The binder covers a largely helical surface on the BRCT domain of DNA ligase from Vesicomyosocius okutanii subsp. Calyptogena okutanii. One helix presents a leucine and a valine beside a histidine and several charged side chains, and the surface continues across neighboring strands to the domain's C-terminal end.

Target sequence: DKRIVFTGKMNCPRNEMKKHAKLVGIKVSTTISTKIDYLVIGSRVGQKKIQNAEKLGVVVMTEADYLSKITM

Starting nanobody (VHH): EVQLVESGGGLVQPGGSLTLSCAASGSTSGIGNMAWYRQAPGKKRELVAGIGSDGTTVYMDSVKGRFTISRDNAKNSVYLQMNSLRAEDTAVYYCAALYSSSTPFYFQYWGQGTLVTVSS

Predicted complex (target, then binder):
């Protein structure tokens, strides 16, 4: 039901973060659009991409923020 | 409301095997994806393996090829076959279940944990 995109350079293996998202019922997508609920950014992500995602209503978070949410 | 109970933990030598079981009870018809997590002393809880209601499996790289997750929907149970155990597999293992996808980022139900100790 909820959709997430991972973008930028990550410290944690991206496939492992995607596996977590899938198991908790979040669909992983590769394209930022109005259908995306969350954008997880690593480093080297341009401000224009972030601003565009925010204009589309996408909740932007860092890799660290995402990791803190998926640990209990 | 769902309850998860793990069993099968214990002390095993390196290279040995264990089978963990997780039995679900209560309102089990709403259970979707299930998973095993583990928490070693001084470390954060980490995903080990997961299994969807459709049988699709996911394994973290650290256990791939050594651990096998399976489920028996008729018994509302999930299993973790652990082979070729190593000292670094020592942890409390937790069963988790997704019940309706209303809470993002979290499994809604968790068991109490079962201790696996891999030591000579």
């Amino acid at each position: 039901d909820k959709r997430i995109v991972f973008t930028g350079k990550m410290n944690c293996p991206r496939n492992e973060m995607k596996k977590h998202a899938k198991l908790v019922g979040i669909k992983v997508s590769t394209t930022i659009s109005t259908k995306i609920d969350y954008l997880v950014i690593g480093s080297r992500v341009g401000q224009k991409k972030i601003q565009n995602a925010e204009k589309l209503g996408v909740v932007v978070m860092t890799e660290a923020d995402y990791l803190s949410k998926i640990t209990m | 409301e769902v309850q998860l109970v793990e069993s099968g933990g214990g002390l095993v030598q390196p290279g040995g095997s264990l089978t963990l079981s997780c039995a679900a009870s209560g309102s089990t018809s709403g259970i979707g994806n299930m998973a095993w997590y583990r928490q070693a002393p001084g470390k954060k809880r980490e995903l080990v393996a997961g299994i969807g209601s459709d049988g699709t499996t996911v394994y973290m790289d650290s256990v791939k090829g050594r651990f096998t997750i399976s489920r028996d929907n008729a018994k509302n149970s999930v299993y973790l076959q652990m082979n070729s155990l190593r000292a670094e597999d020592t942890a409390v293992y937790y069963c988790a279940a997704l019940y309706s996808s209303s809470t993002p980022f979290y499994f809604q139900y968790w068991g109490q944990g079962t201790l696996v100790t891999v030591s000579s």

Residues are numbered sequentially along each chain, not by an antibody scheme. At the start, the nanobody's Asn33, Leu47, Leu98 and Phe107 gather around target Leu23 and Val24, while its Phe105 lies against target Ile26, Tyr38, Met61, Tyr66 and Lys69. All structures and binding outcomes here come from computation, with nothing measured. Each variant is built on the best design so far, called the baseline, and compared with it.

## Variant 1: F107I

Phe107 in CDR3 rests against target Leu23 and Val24, and F107I trades its ring for a smaller, branched side chain. The variant is predicted to bind far worse. The model finds no reliable pose, which suggests that the starting interface depends on this ring.

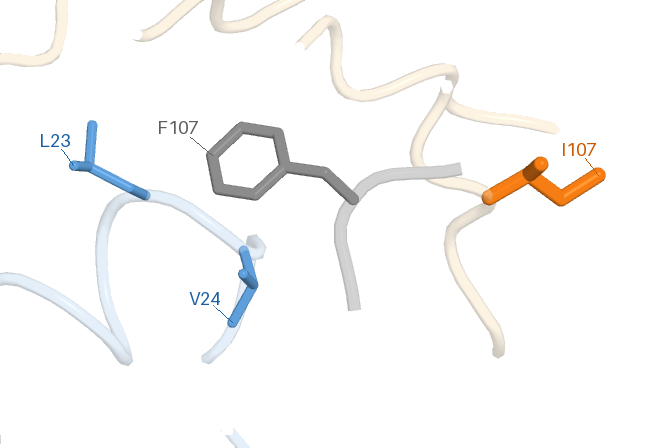
F107I laid onto the baseline pose near target Leu23 and Val24, with the old side chain gray, the new one orange and target residues blue. The close-ups each come from a single predicted structure, whose polar contacts are dashed; only those that persist from model to model count as bonds in the text.

## Variant 2: L98W and F107R

In CDR3, L98W enlarges a leucine touching target Val24, and F107R puts a charge in place of the ring on target Leu23 and Val24. The calculation strongly disfavors the pair. No convincing complex forms; crowding or a charge against nonpolar side chains could be responsible.

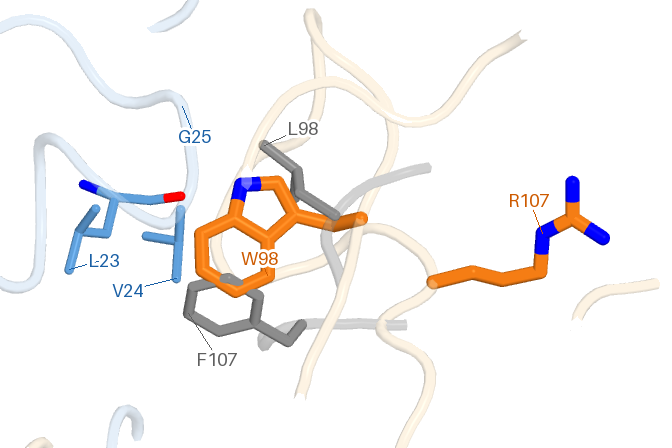
L98W and F107R laid onto the baseline pose, with target Leu23, Val24 and Gly25.

## Variant 3: G52F and V58T

In CDR2, G52F adds a ring where glycine has no steady contact, and V58T makes the valine against target Lys19 more polar. This variant is predicted to bind better and becomes the baseline.

Phe52 lies against target Lys22 and Leu23, and Thr58 also meets that leucine. Elsewhere, binder Leu47 reaches target Lys19, and the Phe105 backbone hydrogen-bonds to target His20. The ring plausibly helps by covering the leucine and the hydrocarbon stem of Lys22, though the two edits are not tested separately.

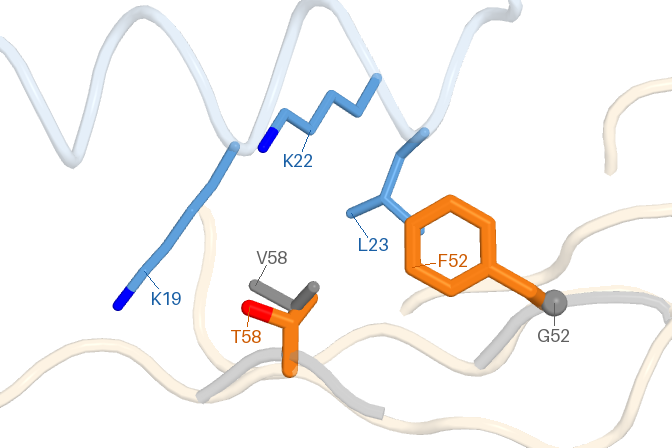
G52F and V58T with target Lys19, Lys22 and Leu23.

## Variant 4: P104M and Y106W

P104M replaces a CDR3 proline resting on target Tyr38, while Y106W enlarges a tyrosine that grazes target His20 and Val24. By the model, the result is less likely to bind. Trp106 settles against target Lys69 and Ile70, but Met104 only brushes target Val24, and binder Phe105 loses its backbone hydrogen bond. The rearranged loop may give up more than it gains.

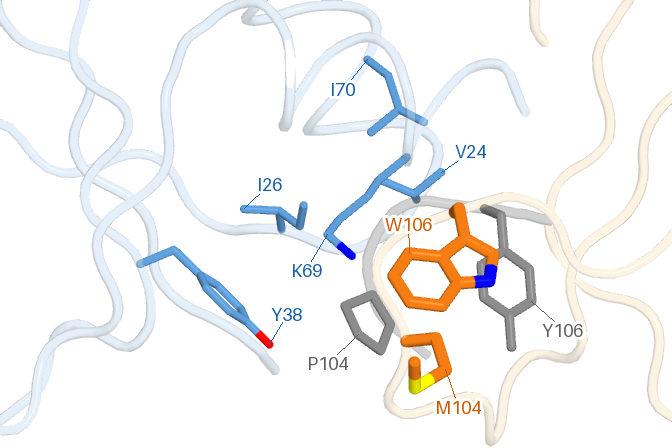
P104M and Y106W with target Val24, Ile26, Tyr38, Lys69 and Ile70.

## Variant 5: A35F and Y59R

A35F enlarges a CDR1 alanine just within reach of target Leu23. Y59R changes a CDR2 residue whose backbone hydrogen-bonds to target Lys19. Together they are predicted to be very damaging, and no dependable pose remains. Since arginine could make the same backbone bond, crowding at position 35 is a reasonable but unproven explanation.

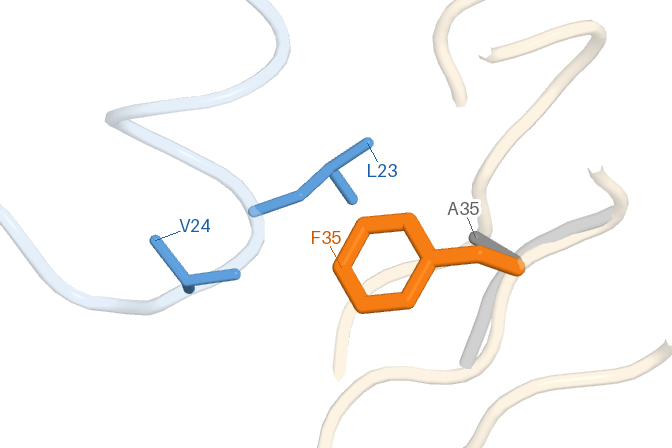
A35F laid onto the baseline pose, with target Leu23 and Val24.

## Variant 6: G50F and P104A

G50F adds a ring to a CDR2 glycine that skims target Leu23, and P104A removes the proline on target Tyr38. Predicted binding is far worse, with no clear placement of the binder. The ring may not fit, or losing proline may loosen CDR3.

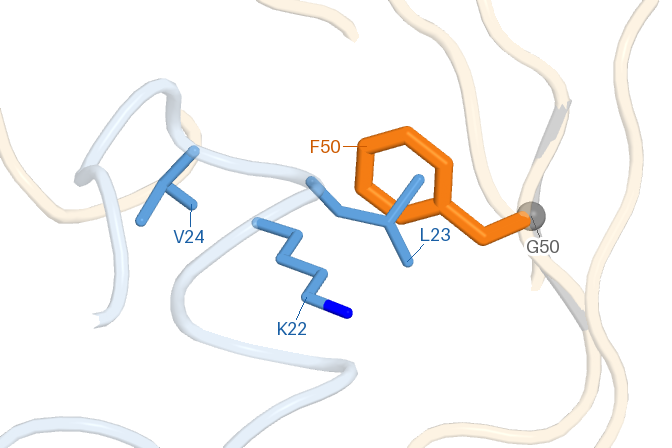
G50F laid onto the baseline pose, with target Lys22, Leu23 and Val24.

## Variant 7: F107I

F107I is now made alongside Phe52 and Thr58, with the old ring still against target Leu23 and Val24. The calculation favors it, and Ile107 joins the baseline.

Its backbone hydrogen-bonds to the backbone of target Ile70. Binder Tyr37 gains contact with target Thr71, and Asp61 gains packing and a backbone hydrogen bond with target Glu16. In exchange, Leu47 loses its packing and Tyr59 its hydrogen bond with target Lys19, and Thr58 leaves target Leu23. The contrast with variant 1 shows how much context matters: with Phe52 covering that leucine, position 107 may be free to take another role.

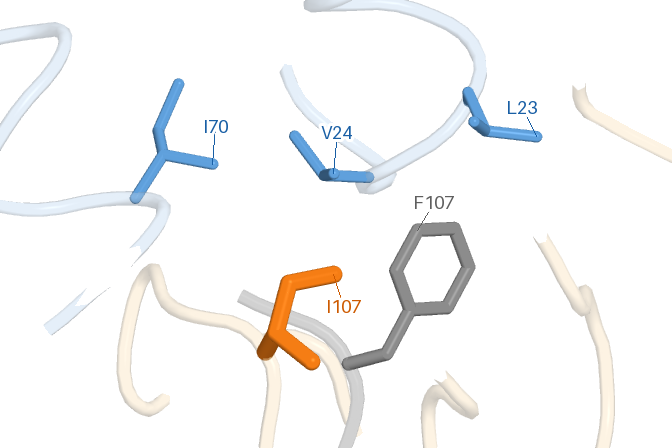
F107I with target Leu23, Val24 and Ile70.

## Variant 8: G50I and F105G

G50I adds bulk to the glycine skimming target Leu23. F105G removes the ring nestled among target Lys2, Ile26, Tyr38, Tyr66 and Lys69. The model rates this variant much less likely to bind and cannot place it reliably. Losing such broad packing is probably costly, although crowding at position 50 could contribute.

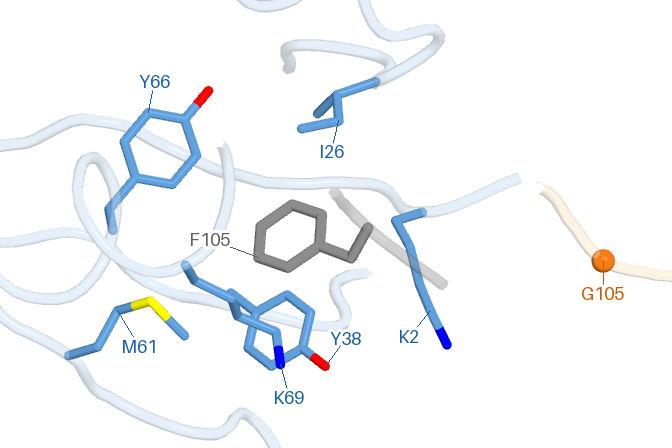
F105G laid onto the baseline pose, with target Lys2, Ile26, Tyr38, Met61, Tyr66 and Lys69.

## Variant 9: F52W and F105K

F52W enlarges the ring on target Lys22 and Leu23, while F105K puts lysine into the patch around target Tyr38 and Tyr66. The pair is heavily disfavored by the calculation, with no credible pose. Lys105 would bring positive charge to a nonpolar site flanked by target lysines, and Trp52 may be too large.

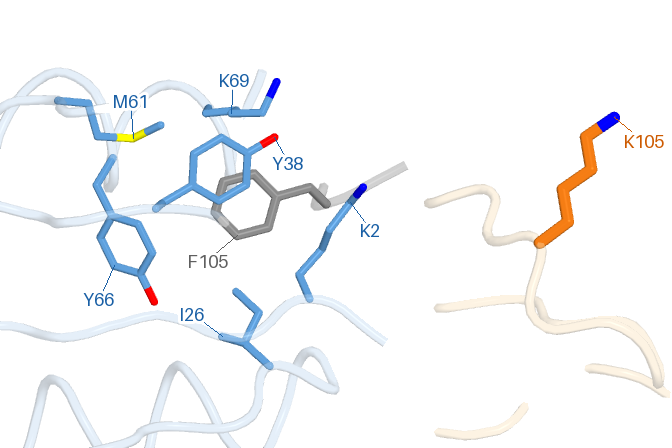
F105K laid onto the baseline pose, with target Lys2, Ile26, Tyr38, Met61, Tyr66 and Lys69.

## Variant 10: N33M and I51M

N33M replaces a CDR1 asparagine that touches target Leu23 and hydrogen-bonds to its backbone. I51M alters a CDR2 residue in marginal contact with the same leucine. The variant is predicted to bind much worse, and its pose is uncertain. Methionine cannot supply the amide's hydrogen bond, which may explain the loss.

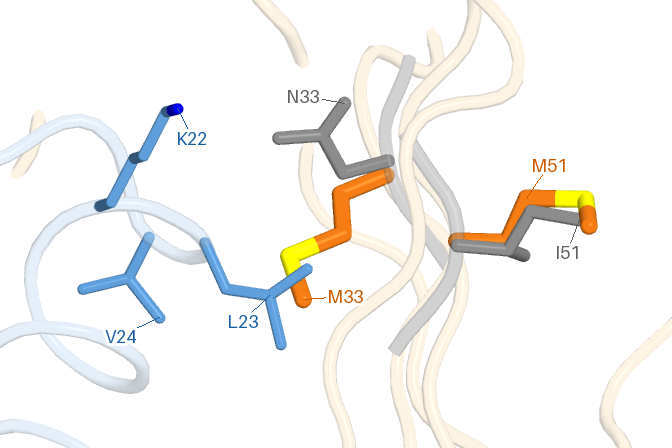
N33M and I51M laid onto the baseline pose, with target Lys22, Leu23 and Val24.

## Variant 11: L98R

L98R exchanges the leucine on target Val24 for a long, charged side chain. This edit alone is predicted to be severely damaging. No trustworthy complex emerges, probably because valine offers nothing to compensate a charge drawn out of water.

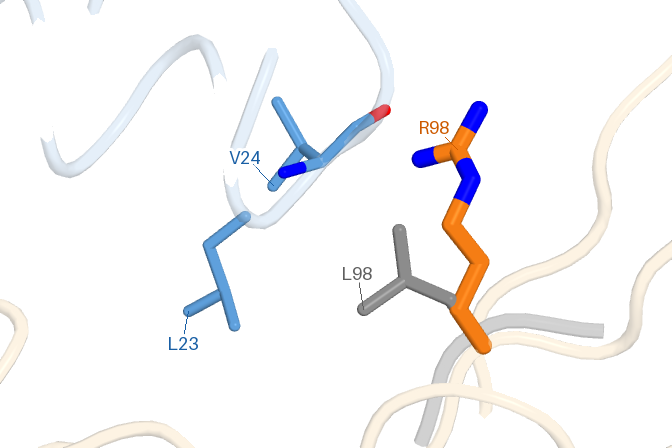
L98R laid onto the baseline pose, with target Leu23 and Val24.

## Variant 12: F52Q and Y106S

F52Q replaces the ring on target Lys22 and Leu23 with an amide, and Y106S shortens a tyrosine now lying on target Ile70 and Met72. Binding becomes far less likely, by the model, and no pose is well supported. Both edits remove nonpolar surface, so either could be the cause.

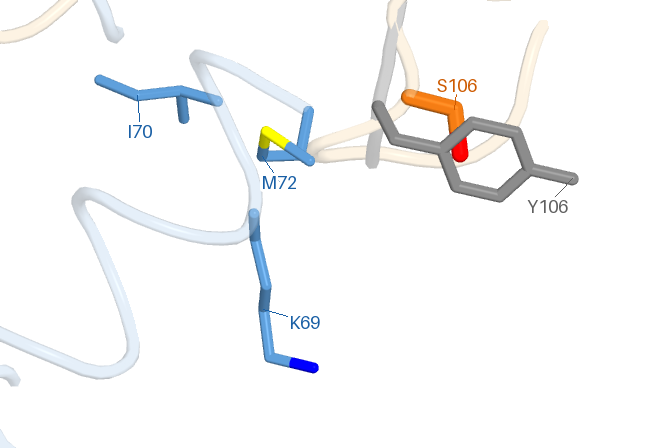
Y106S with target Lys69, Ile70 and Met72.

## Variant 13: F52I and L98R

F52I puts a branched side chain in place of the ring on target Lys22 and Leu23, and L98R replaces the leucine on target Val24. The calculation strongly disfavors the combination and yields no reliable pose. Arg98 could account for this by itself, given variant 11.

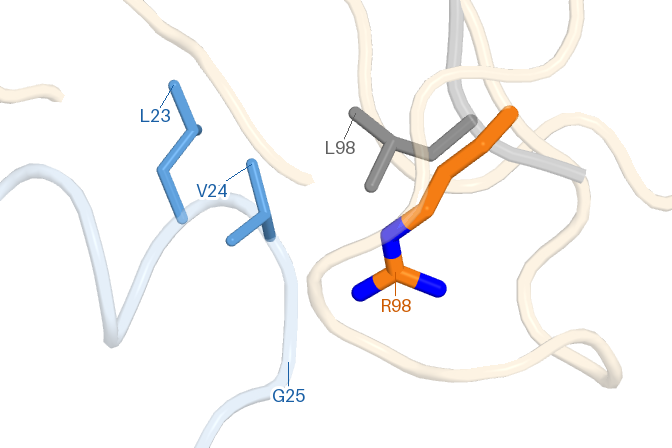
L98R laid onto the baseline pose, with target Leu23, Val24 and Gly25.

## Variant 14: S102N

S102N changes a CDR3 serine that has no lasting target contact. The edit is predicted to be tolerated, with essentially no change, and the baseline keeps serine. Asn102 finds no steady partner either, as expected if this position faces solvent.

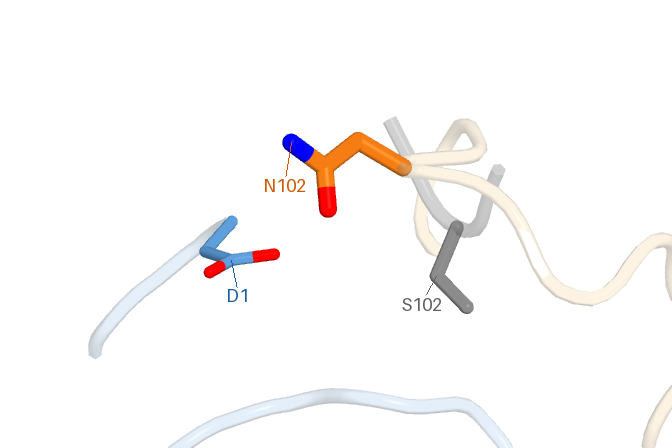
S102N with target Asp1, the old binder laid onto the new pose.

## Variant 15: F52W

F52W, on its own, widens the ring covering target Lys22 and Leu23. The variant is predicted to bind far worse. With no convincing pose left, the likely lesson is that size and shape matter here, and being aromatic is not enough.

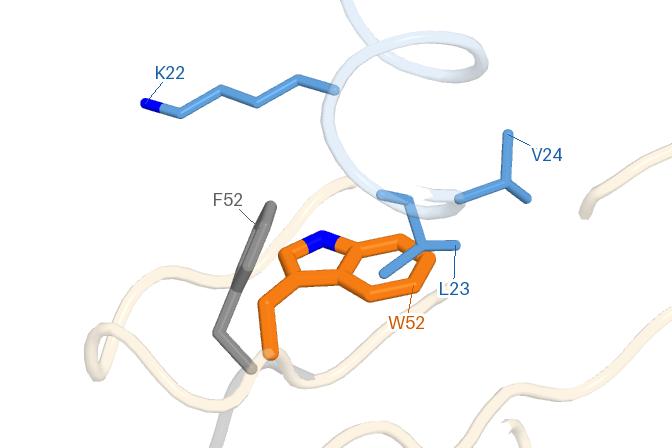
F52W laid onto the baseline pose, with target Lys22, Leu23 and Val24.

## Variant 16: T58V and Y106R

T58V restores valine where threonine now grazes target Lys19, and Y106R replaces the tyrosine on target Ile70 and Met72. The pair is predicted to be advantageous, and both edits enter the baseline. Val58 has no steady contact, and Arg106 only brushes target Lys69, Ile70 and Met72. These contacts do not explain the gain.

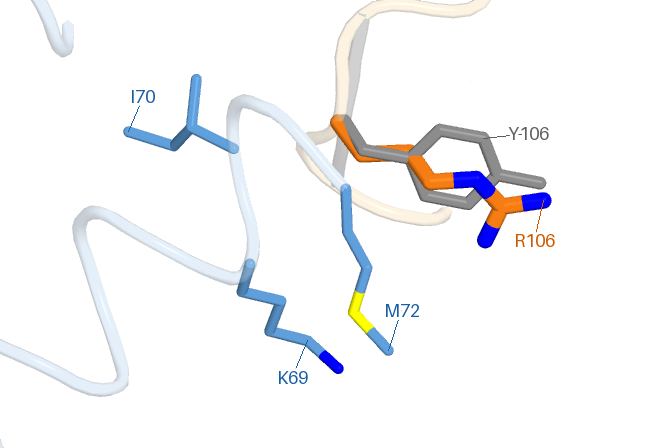
Y106R with target Lys69, Ile70 and Met72.

## Variant 17: F52I and I107F

F52I shrinks the side chain on target Lys22 and Leu23, while I107F returns a ring to the position whose backbone bonds with target Ile70. This variant is predicted to bind worse.

Ile52 keeps the same partners, but Phe107 trades the hydrogen bond for contact with target Leu23, and the pose shifts. Binder Tyr37 and Leu47 lose hold of target His20. Asn33 gains a hydrogen bond to the backbone of target Lys22, and Tyr37 and Lys44 reach target Met72, apparently without making up the loss.

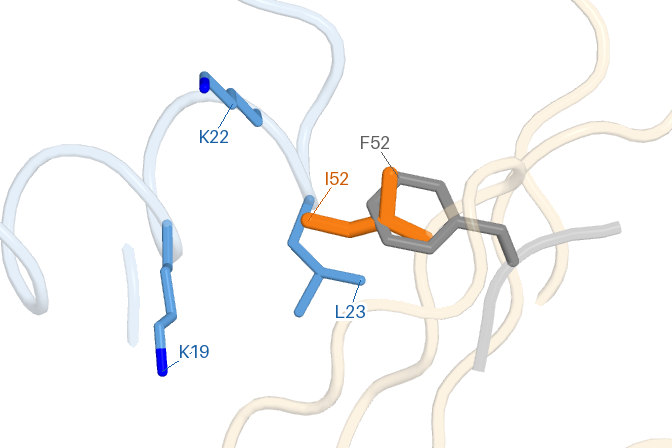
F52I with target Lys19, Lys22 and Leu23.

## Variant 18: N33M

N33M alone removes the amide that touches target Leu23 and bonds to its backbone. The model finds binding much less likely and settles on no clear pose. This supports the inference that position 33 needs a short hydrogen-bond donor, even beside a nonpolar residue.

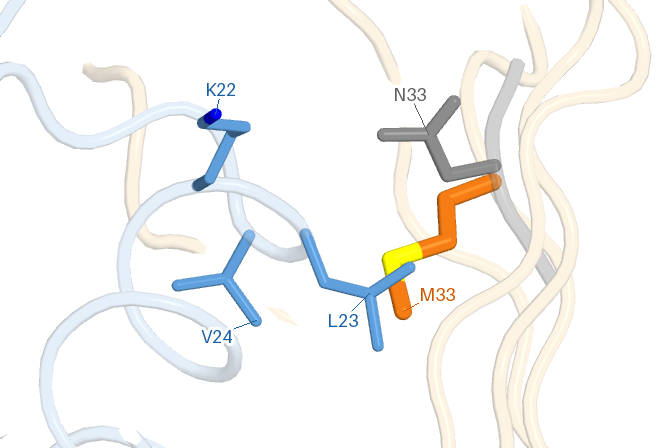
N33M laid onto the baseline pose, with target Lys22, Leu23 and Val24.

## Variant 19: A35Y and L98V

A35Y enlarges the alanine that grazes target Leu23, and L98V shortens the leucine on target Val24. The edits are predicted to be highly damaging, leaving no dependable complex. Tyrosine may crowd the helix, as proposed for phenylalanine here, or valine may fall short of its partner.

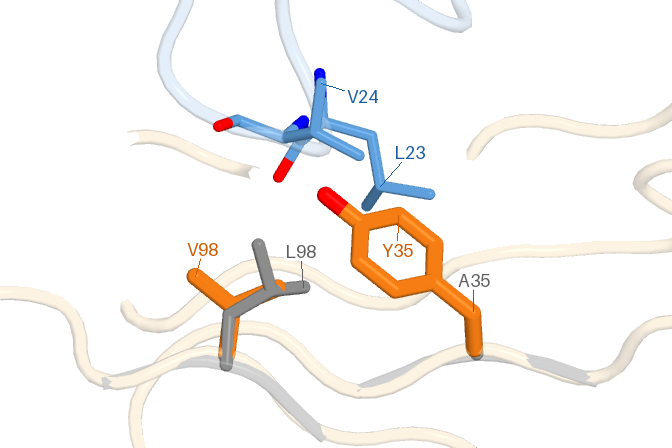
A35Y and L98V laid onto the baseline pose, with target Leu23 and Val24.

## The resulting design

The best design overall is variant 16, which differs from the start by G52F, Y106R and F107I. It is predicted to bind far better than the start, although confidence in its modelled interface is only moderate.

Final sequence: EVQLVESGGGLVQPGGSLTLSCAASGSTSGIGNMAWYRQAPGKKRELVAGIFSDGTTVYMDSVKGRFTISRDNAKNSVYLQMNSLRAEDTAVYYCAALYSSSTPFRIQYWGQGTLVTVSS

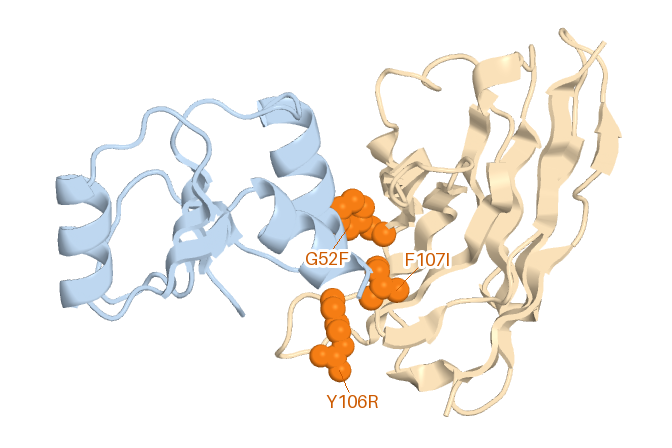
The whole final complex, with the target pale blue, the binder pale orange and side chains that differ from the start as orange spheres.

## What this target wants

The predictions favor closely fitted, nonpolar cover for the helix bearing target Lys22, Leu23 and Val24. Binder Phe52 and Leu98 provide it, while Asn33 hydrogen-bonds to the helix backbone. Framework Tyr37 and Leu47 hold target His20, and the Phe105 ring spans the patch around target Ile26, Tyr38, Met61 and Tyr66, though it is never edited alone. At binder position 107, isoleucine, with its backbone bond to target Ile70, is favored only after CDR2 has changed. Position 106 can carry arginine, and position 102 accepts serine or asparagine.

The clearest things to avoid in the binder, by the calculation, are methionine at 33, tryptophan at 52 and arginine at 98. With less certainty, because the evidence comes from paired edits, the predictions also favor keeping positions 35 and 50 small and retaining Pro104 and Phe105.